# Designing a minibinder against thiamine diphosphokinase

The binder covered a stretch of strands and loops on thiamine diphosphokinase from Clostridia, a surface where acidic side chains surround a small hydrophobic patch. The starting design, a minibinder of 77 residues, lay across it with its second and fourth helices.

Target: MSTCYIVGAGELTRLPHREAGDLIIAADGGLDGLLAGGILPDLLIGDMDSKSRDFSGETIVFPVRKDETDSFLAYREGVKRGYRDFVLLGGTGGREDHTFANISLLLYAKKQGHSVKMIGKQNSYSVILDGEDVFSGEALSHISVFALGGNAEGVTVRGAEYEAENITLTPEYPLGASNRFVGEPVFISVERGALLIITENTASQN

Starting binder: DVEALLDNIDALSAEEVLALARFILRQIVHSRRRRRYMRFFRRFARLMRDRDLSSRYRRQLEIYEAFFERLERRYDR

Modelled complex:
Amino acid sequence: MSTCYIVGAGELTRLPHREAGDLIIAADGGLDGLLAGGILPDLLIGDMDSKSRDFSGETIVFPVRKDETDSFLAYREGVKRGYRDFVLLGGTGGREDHTFANISLLLYAKKQGHSVKMIGKQNSYSVILDGEDVFSGEALSHISVFALGGNAEGVTVRGAEYEAENITLTPEYPLGASNRFVGEPVFISVERGALLIITENTASQN
Amino acid sequence: DVEALLDNIDALSAEEVLALARFILRQIVHSRRRRRYMRFFRRFARLMRDRDLSSRYRRQLEIYEAFFERLERRYDR
């Protein structure tokens, strides 16, 4: 039932909506956006520069030279604390290499059996792995489907502008880009493999 | 067994509830005893009206229910 929010240093257009039991982790520079929005995180994760920030709450410091991104370390801390449901905020709109790493984190977390999504300014990002999901959006807004981490076999898309049944998607030929909602929810399934789903945020969802 | 899961729905976690909903919708989309699985989804929806869930899970259930209504319009005429 509880959600772990991971807040990065990118653009922060949606603040965490804290419910009882939720965890809010600031990943490095994500602290600034949270404080500007009037949200006090439960935990700050970062390097020694993060320790110099004016924050008196719990802080976990990692070496400056490390193998994992701050968002990935925040995810691991959330898992250690028993969370299985994650929302990444502030993961886009900054450095593009961090955004790419955050998409990889979505796939990693999905492979661990966790519920995970990323919400950016204009788009939301989720992964389907050997399964299915349903998405909503305003008519004409975009929904894009990409094979992630390899070929995706047995892909079915229903309710979108362009439907498909039992097709193969490959990472190098993004045939599922720029599909659209037509005023109804969209069902997507994959028999084997992973899909990255990118949906356009709408004003009614704000 | 979907009926057994529905009989014991209160024992399912929120994620297991969402997974059950997706499984039922998948059976309807793929025509695997469509009429039976449509009845299962209607029962599922009734049970969820009284279930105490976080707003995140409630919003996701609303999306699944809206898609089911589309399937009803498509297949129940």
């Amino acid at each position: 039932m509880s959600t772990c929010y991971i807040v990065g240093a990118g653009e922060l257009t949606r603040l965490p909506h804290r419910e009882a039991g939720d965890l809010i982790i600031a990943a490095d520079g994500g602290l600034d956006g949270l404080l500007a929005g009037g949200i006090l995180p439960d935990l700050l994760i970062g390097d020694m520069d993060s320790k110099s920030r004016d924050f008196s709450g719990e802080t976990i410091v990692f070496p400056v030279r490390k193998d994992e991104t701050d968002s990935f370390l925040a995810y691991r801390e959330g898992v250690k604390r028993g969370y299985r449901d994650f929302v990444l905020l502030g993961g886009t709109g900054g450095r593009e290499d961090h955004t790419f790493a955050n998409i990889s984190l979505l796939l990693y977390a999905k492979k661990q059996g966790h519920s995970v999504k990323m919400i950016g300014k204009q788009n939301s990002y989720s992964v389907i792995l050997d399964g299915e999901d349903v998405f909503s959006g305003e008519a004409l807004s975009h929904i894009s489907v990409f094979a992630l981490g390899g070929n995706a076999e047995g892909v079915t898309v229903r309710g979108a502008e362009y439907e498909a049944e039992n097709i193969t998607l490959t990472p190098e030929y993004p045939l599922g880009a720029s599909n659209r909602f037509v005023g109804e929810p969209v069902f997507i399934s994959v028999e084997r493999g992973a899909l990255l789903i990118i949906t356009e945020n709408t004003a009614s969802q704000n | 067994d979907v009926e057994a899961l529905l009989d014991n729905i209160d024992a399912l976690s929120a994620e297991e509830v969402l997974a059950l909903a997706r499984f039922i919708l998948r059976q309807i989309v793929h025509s695997r005893r469509r009429r039976r699985y449509m009845r299962f989804f209607r029962r599922f929806a009734r049970l969820m009206r009284d279930r105490d869930l976080s707003s995140r899970y409630r919003r996701q259930l609303e999306i699944y229910e809206a898609f089911f209504e589309r399937l009803e319009r498509r297949y129940d005429r």

All structures and binding changes described here were computed, not measured. Each trial made its swaps in the incumbent, the best design up to that point.

## Trial 1: R to N at position 26, F to W at position 67

On the second helix, binder R26 formed salt bridges with target E132 and E191 and lay against F187. On the fourth, binder F67 rested on target V134, P185 and F187.

Predicted affinity was severely compromised, and no reliable pose emerged. Asparagine lacks arginine's reach and charge, and tryptophan may have crowded the hydrophobic patch, but their effects could not be separated.

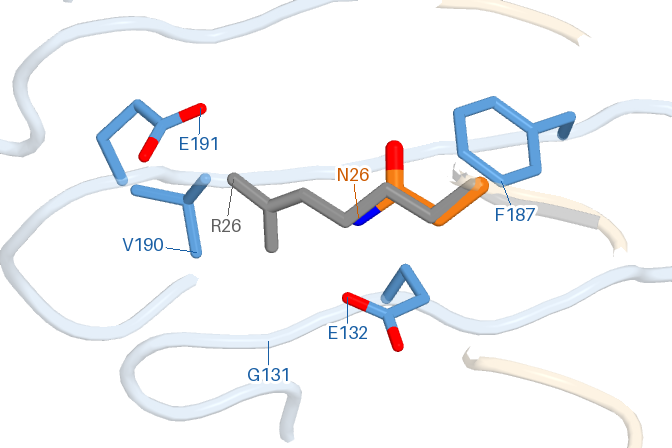
R to N at position 26, overlaid on the incumbent's pose near target E132, F187 and E191, with the old side chain gray, the new orange and target residues blue. Here and below, any dashes link polar atoms that lie close in one sampled model; the text follows the consensus of the predictions, so the two can differ.

## Trial 2: E to H at position 15, L to F at position 53, I to E at position 63

Binder E15 sat near the like-charged target D85, loop residue L53 had no lasting contact, and I63 leaned on target V134, F135 and S136.

The variant was predicted to be neither stronger nor weaker. Binder H15 touched target M1 and hydrogen-bonded to D85, while binder Y57 lost its own bond there. F53 stayed clear, and E63 touched only target S136. Relieved repulsion may have offset lost packing.

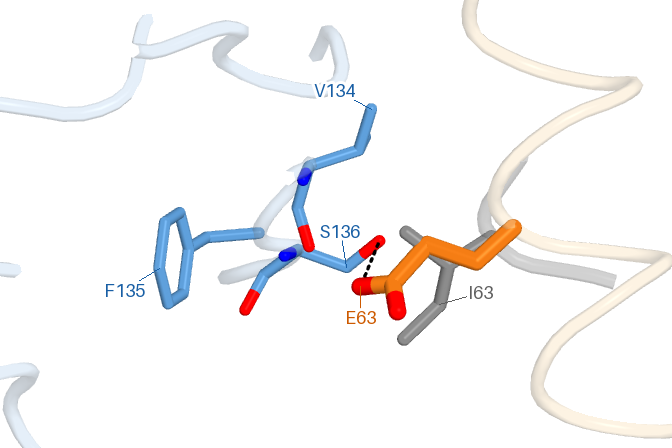
I to E at position 63, with target V134, F135 and S136.

## Trial 3: R to K at position 26, H to N at position 30, R to H at position 70

Binder R26 bridged target E132 and E191, while H30 grazed T156, S189 and E191. Binder R70 paired with target E163 and lay against E184.

For modelled binding, the swaps were very harmful, leaving the binder without a dependable placement. Lysine keeps the charge but may not span two carboxylates as arginine can, although either companion swap could also have been responsible.

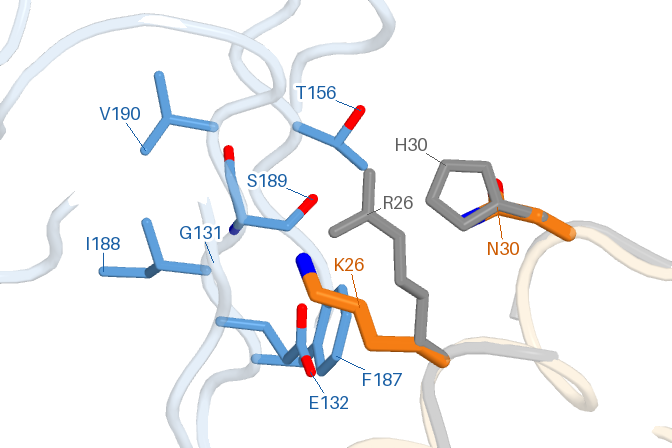
R to K at position 26 and H to N at position 30, overlaid on the incumbent's pose near target E132, T156 and F187.

## Trial 4: H to L at position 30, I to Y at position 63

Binder H30 brushed polar target residues, and I63 sat against the target segment from V134 to S136.

Expected affinity went down sharply, and the docking became uncertain. Leucine offers no polar partner to target T156 or E191, and tyrosine may have been too bulky for its site.

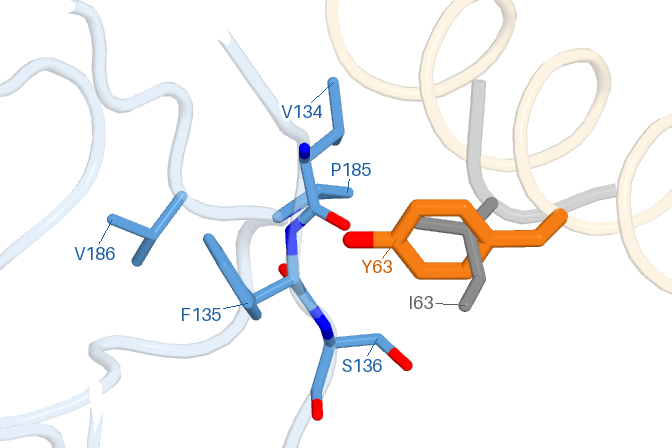
I to Y at position 63, with target V134, S136 and P185.

## Trial 5: L to I at position 25, R to Q at position 56

Binder L25 only skimmed target V134, and binder R56 lay near the like-charged target K117.

The predicted effect was strongly negative, with no trustworthy pose. The contacts did not explain this, though a β-branched isoleucine might have disturbed the second helix's packing.

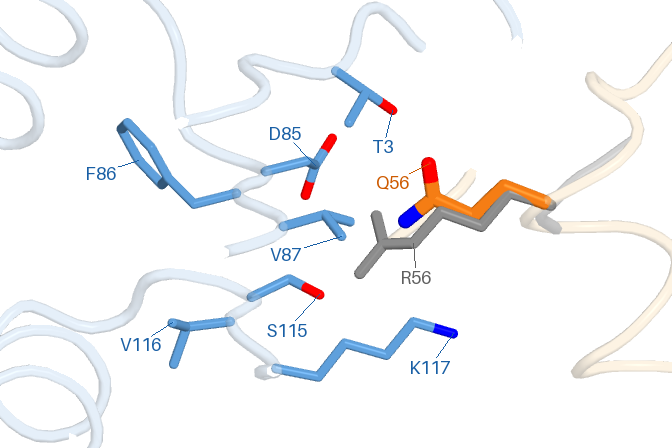
R to Q at position 56, overlaid on the incumbent's pose near target T3, D85 and K117.

## Trial 6: Y to S at position 64, F to L at position 67

Binder Y64 hydrogen-bonded to target D133 and rested on V134, beside binder F67 on the hydrophobic patch.

Against the incumbent, the variant was computed to be far weaker and could not be placed reliably. Removing both rings probably left the patch poorly covered.

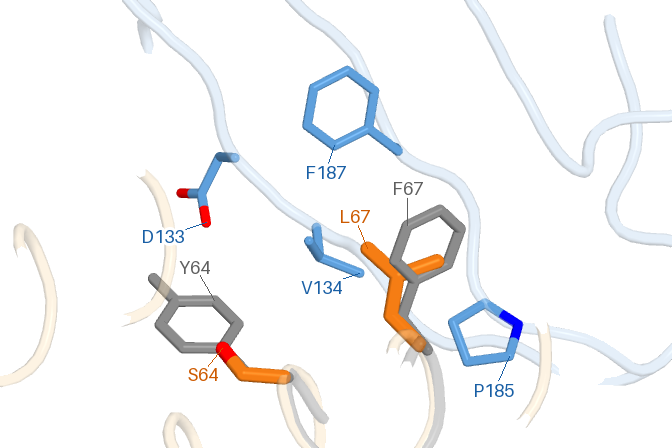
Y to S at position 64 and F to L at position 67, overlaid on the incumbent's pose near target D133, V134, P185 and F187.

## Trial 7: S to D at position 13, L to A at position 18, H to K at position 30

Binder S13, in a loop, and L18, on the second helix, had no persistent target contacts. H30 just reached target T156, S189 and E191.

Predicted affinity improved, and all three swaps were carried forward. Binder D13 formed a salt bridge with target R84 and touched M1, while A18 stayed clear. Binder K30 hydrogen-bonded to target T156 and paired with E191, suggesting that length and positive charge suited this site. Either new charge pair could have contributed.

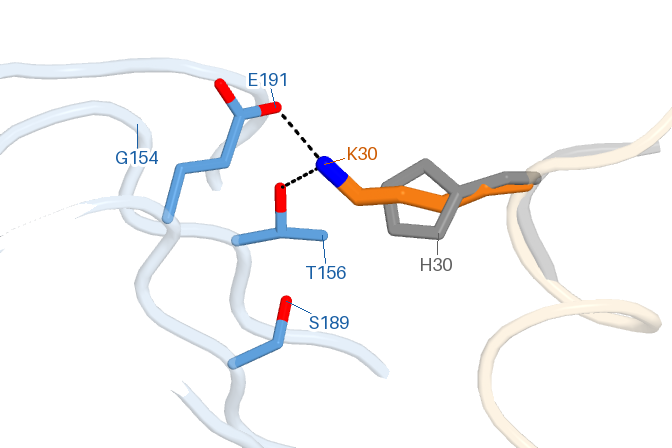
H to K at position 30, with target T156, S189 and E191.

## Trial 8: R to E at position 59, R to Y at position 70

Binder R59 bonded to the backbone of target N206 but sat near the like-charged target R14. Binder R70 now formed its salt bridge with target E184.

This variant was the stronger predicted binder and became the incumbent. E59 made no lasting contact. Binder Y70 lay against target G159 and E184 and hydrogen-bonded to E163, which also gained a salt bridge from binder R74. Both the ring's fit and the relief of repulsion may have helped.

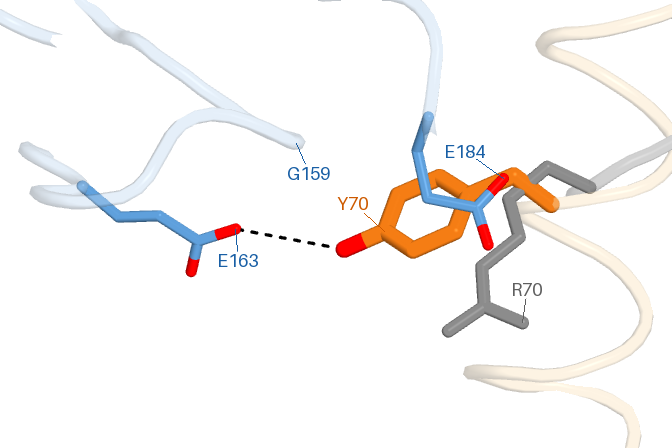
R to Y at position 70, with target G159, E163 and E184.

## Trial 9: R to H at position 22, R to M at position 56, Y to K at position 64

Binder R22 lay along target E132 and D133, bonding to the E132 backbone. Binder R56 hydrogen-bonded to target T3, and Y64 to D133.

The swaps were harmful to predicted binding and were dropped. H22 kept the arginine's contacts and added a bond to target D133. M56 lost the bond to target T3, and K64 kept only its packing on V134. Those polar losses, or the missing ring, may have outweighed the gain.

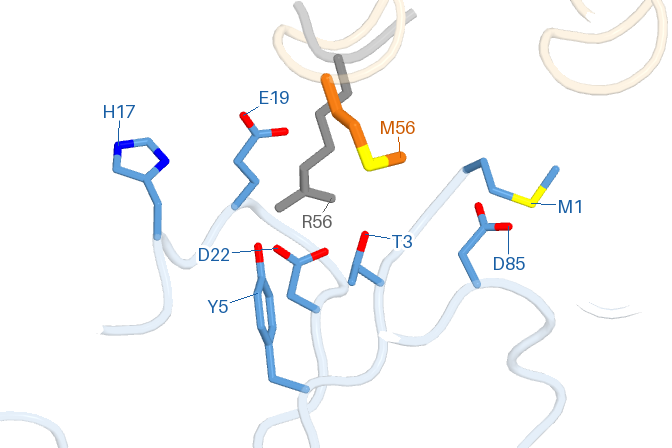
R to M at position 56, with target T3, E19, D22 and D85.

## Trial 10: R to K at position 56, A to L at position 66, F to Y at position 67

Binder R56 bonded to target T3, A66 grazed P185, and F67 covered V134, R158, P185 and F187.

Modelled affinity went down, so the incumbent stayed. K56 traded target T3 for a salt bridge with D85, L66 still only grazed P185, and Y67 lost contact with R158. The added hydroxyl may have fitted the patch poorly, though it was never tested alone.

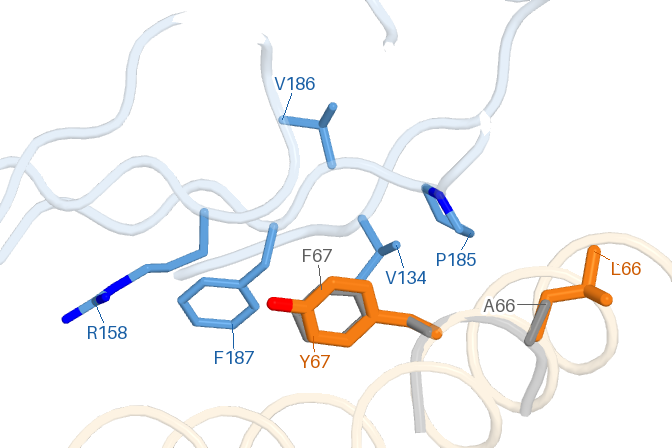
A to L at position 66 and F to Y at position 67, with target V134, R158, P185 and F187.

## Trial 11: A to M at position 66, Y to Q at position 70

Binder A66 sat at the edge of target P185, while Y70 touched G159 and E184 and bonded to E163.

The predicted effect was strongly negative. M66 packed against target P185. Q70 kept E184 and bonded to the P185 backbone, but lost G159 and E163. Losing the tyrosine's fit was a plausible cause, as was extra bulk at position 66.

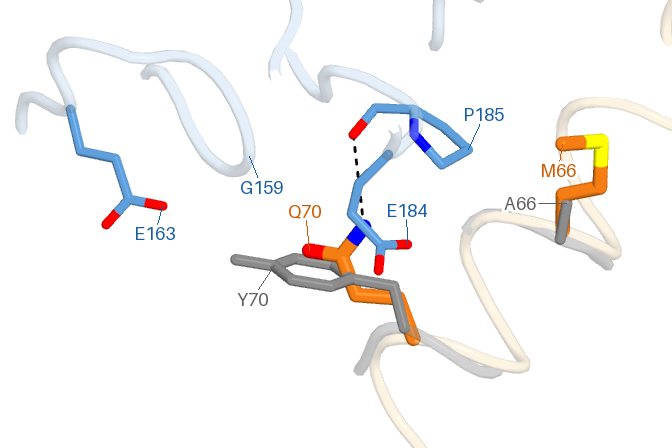
A to M at position 66 and Y to Q at position 70, with target G159, E163, E184 and P185.

## Trial 12: E to H at position 15, Q to K at position 60

Neither binder E15 nor Q60 held a steady target contact in the incumbent.

The variant was computed to be stronger, and both swaps were kept. H15 packed and hydrogen-bonded against target R84 and D85, while K60 made no lasting contact. Binder R22 also gained a salt bridge with target E132. Histidine can donate and accept hydrogen bonds, which probably suited this mixed-charge site, although in trial 2, among different swaps, it had brought no net gain.

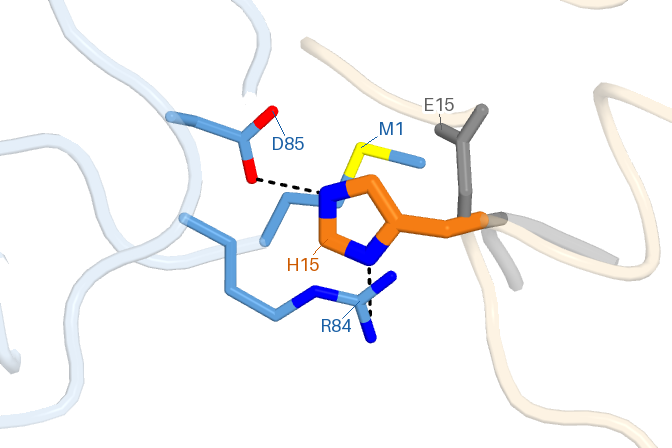
E to H at position 15, with target M1, R84 and D85.

## Trial 13: F to R at position 23, I to E at position 63

Binder F23 brushed target E132, and I63 rested on V134 and S136.

Predicted affinity was essentially unaltered, and the incumbent stayed. R23 remained peripheral. E63 touched target V134 and F135 and hydrogen-bonded to S136, while binder Y70 lost its bond to target E163. As in trial 2, position 63 appeared to tolerate glutamate.

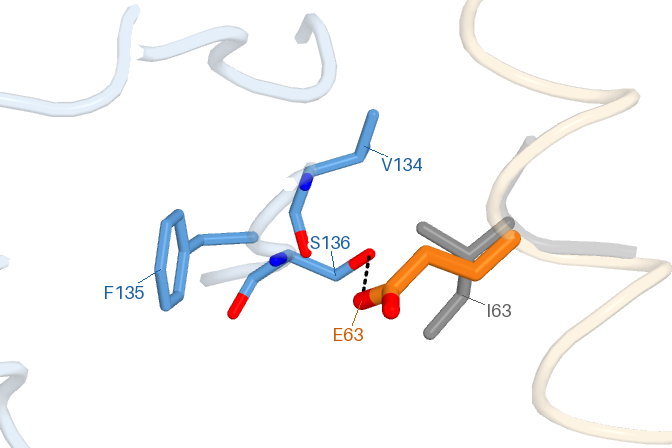
I to E at position 63, with target V134, F135 and S136.

## Trial 14: F to R at position 23, Y to H at position 57

Binder F23 lay at the fringe of target E132, and binder Y57 leaned on target M1.

The variant was neither stronger nor weaker in the prediction and was not kept. R23 again added little, and H57 preserved the M1 contact. Binder K60 gained a salt bridge with target D133 as binder R22 lost its bridge with E132, changes that may have cancelled.

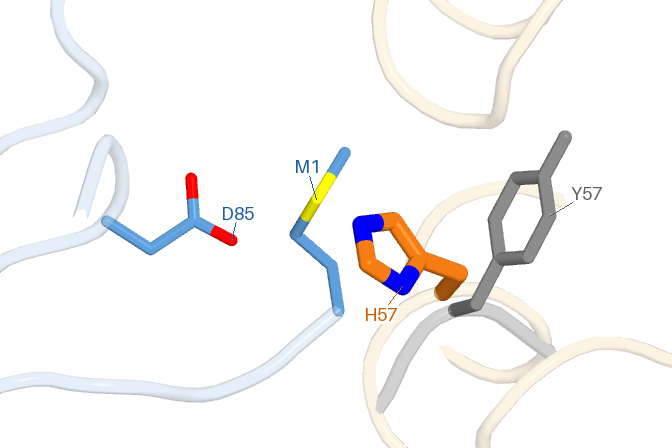
Y to H at position 57, with target M1 and D85.

## Trial 15: D to G at position 50, R to Q at position 56

Binder D50 lay in a loop without stable target contact. Binder R56 bonded to target T3 and the H17 backbone, and formed salt bridges with E19 and D22.

For predicted binding, the swaps were inconsequential, and they were set aside. G50 stayed clear, and Q56 kept only the bond to target T3. The salt bridges therefore seemed dispensable, which cast suspicion on position 25 in trial 5, although the background had changed.

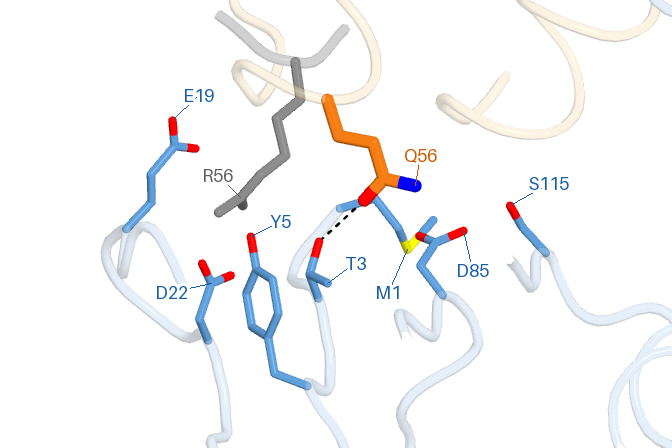
R to Q at position 56, with target T3, E19 and D22.

## The final design

The best design came from trial 12 and also carried the swaps of trials 7 and 8. It had a confidently modelled interface and far stronger predicted binding than the start.

Final binder: DVEALLDNIDALDAHEVAALARFILRQIVKSRRRRRYMRFFRRFARLMRDRDLSSRYREKLEIYEAFFEYLERRYDR

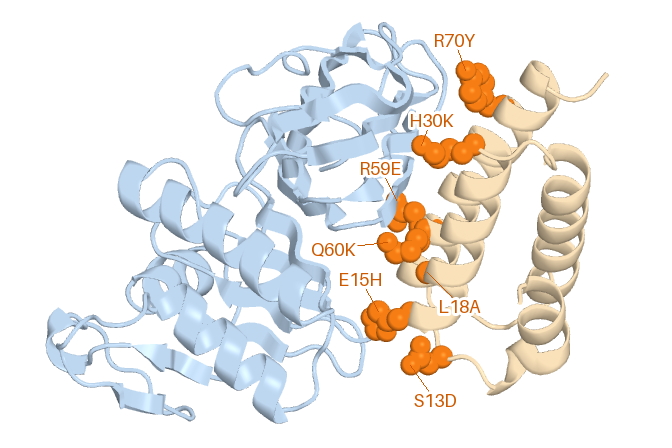
The final complex, with the target pale blue, the binder pale orange and side chains that differ from the start as orange spheres.

## What this target wants from a binder

The predictions favored a hydrophobic center, with binder F67 over target V134, P185 and F187, flanked by binder V29 and Y64. Around it they favored long basic side chains facing acids: binder R22 and R26 at target E132, R26 and K30 at E191, R73 at E184, and R74 at E163. Tyrosine suited binder position 70, while aspartate at 13 and histidine at 15 complemented the target's R84 and D85.

Binder positions 23 and 57 tolerated the swaps tried, as did 63 with glutamate. The predictions argued against replacing binder L25, R26, Y64 or F67, placing a ring at 63, or enlarging A66. Since every swap came with others, these preferences remained inferences from combinations.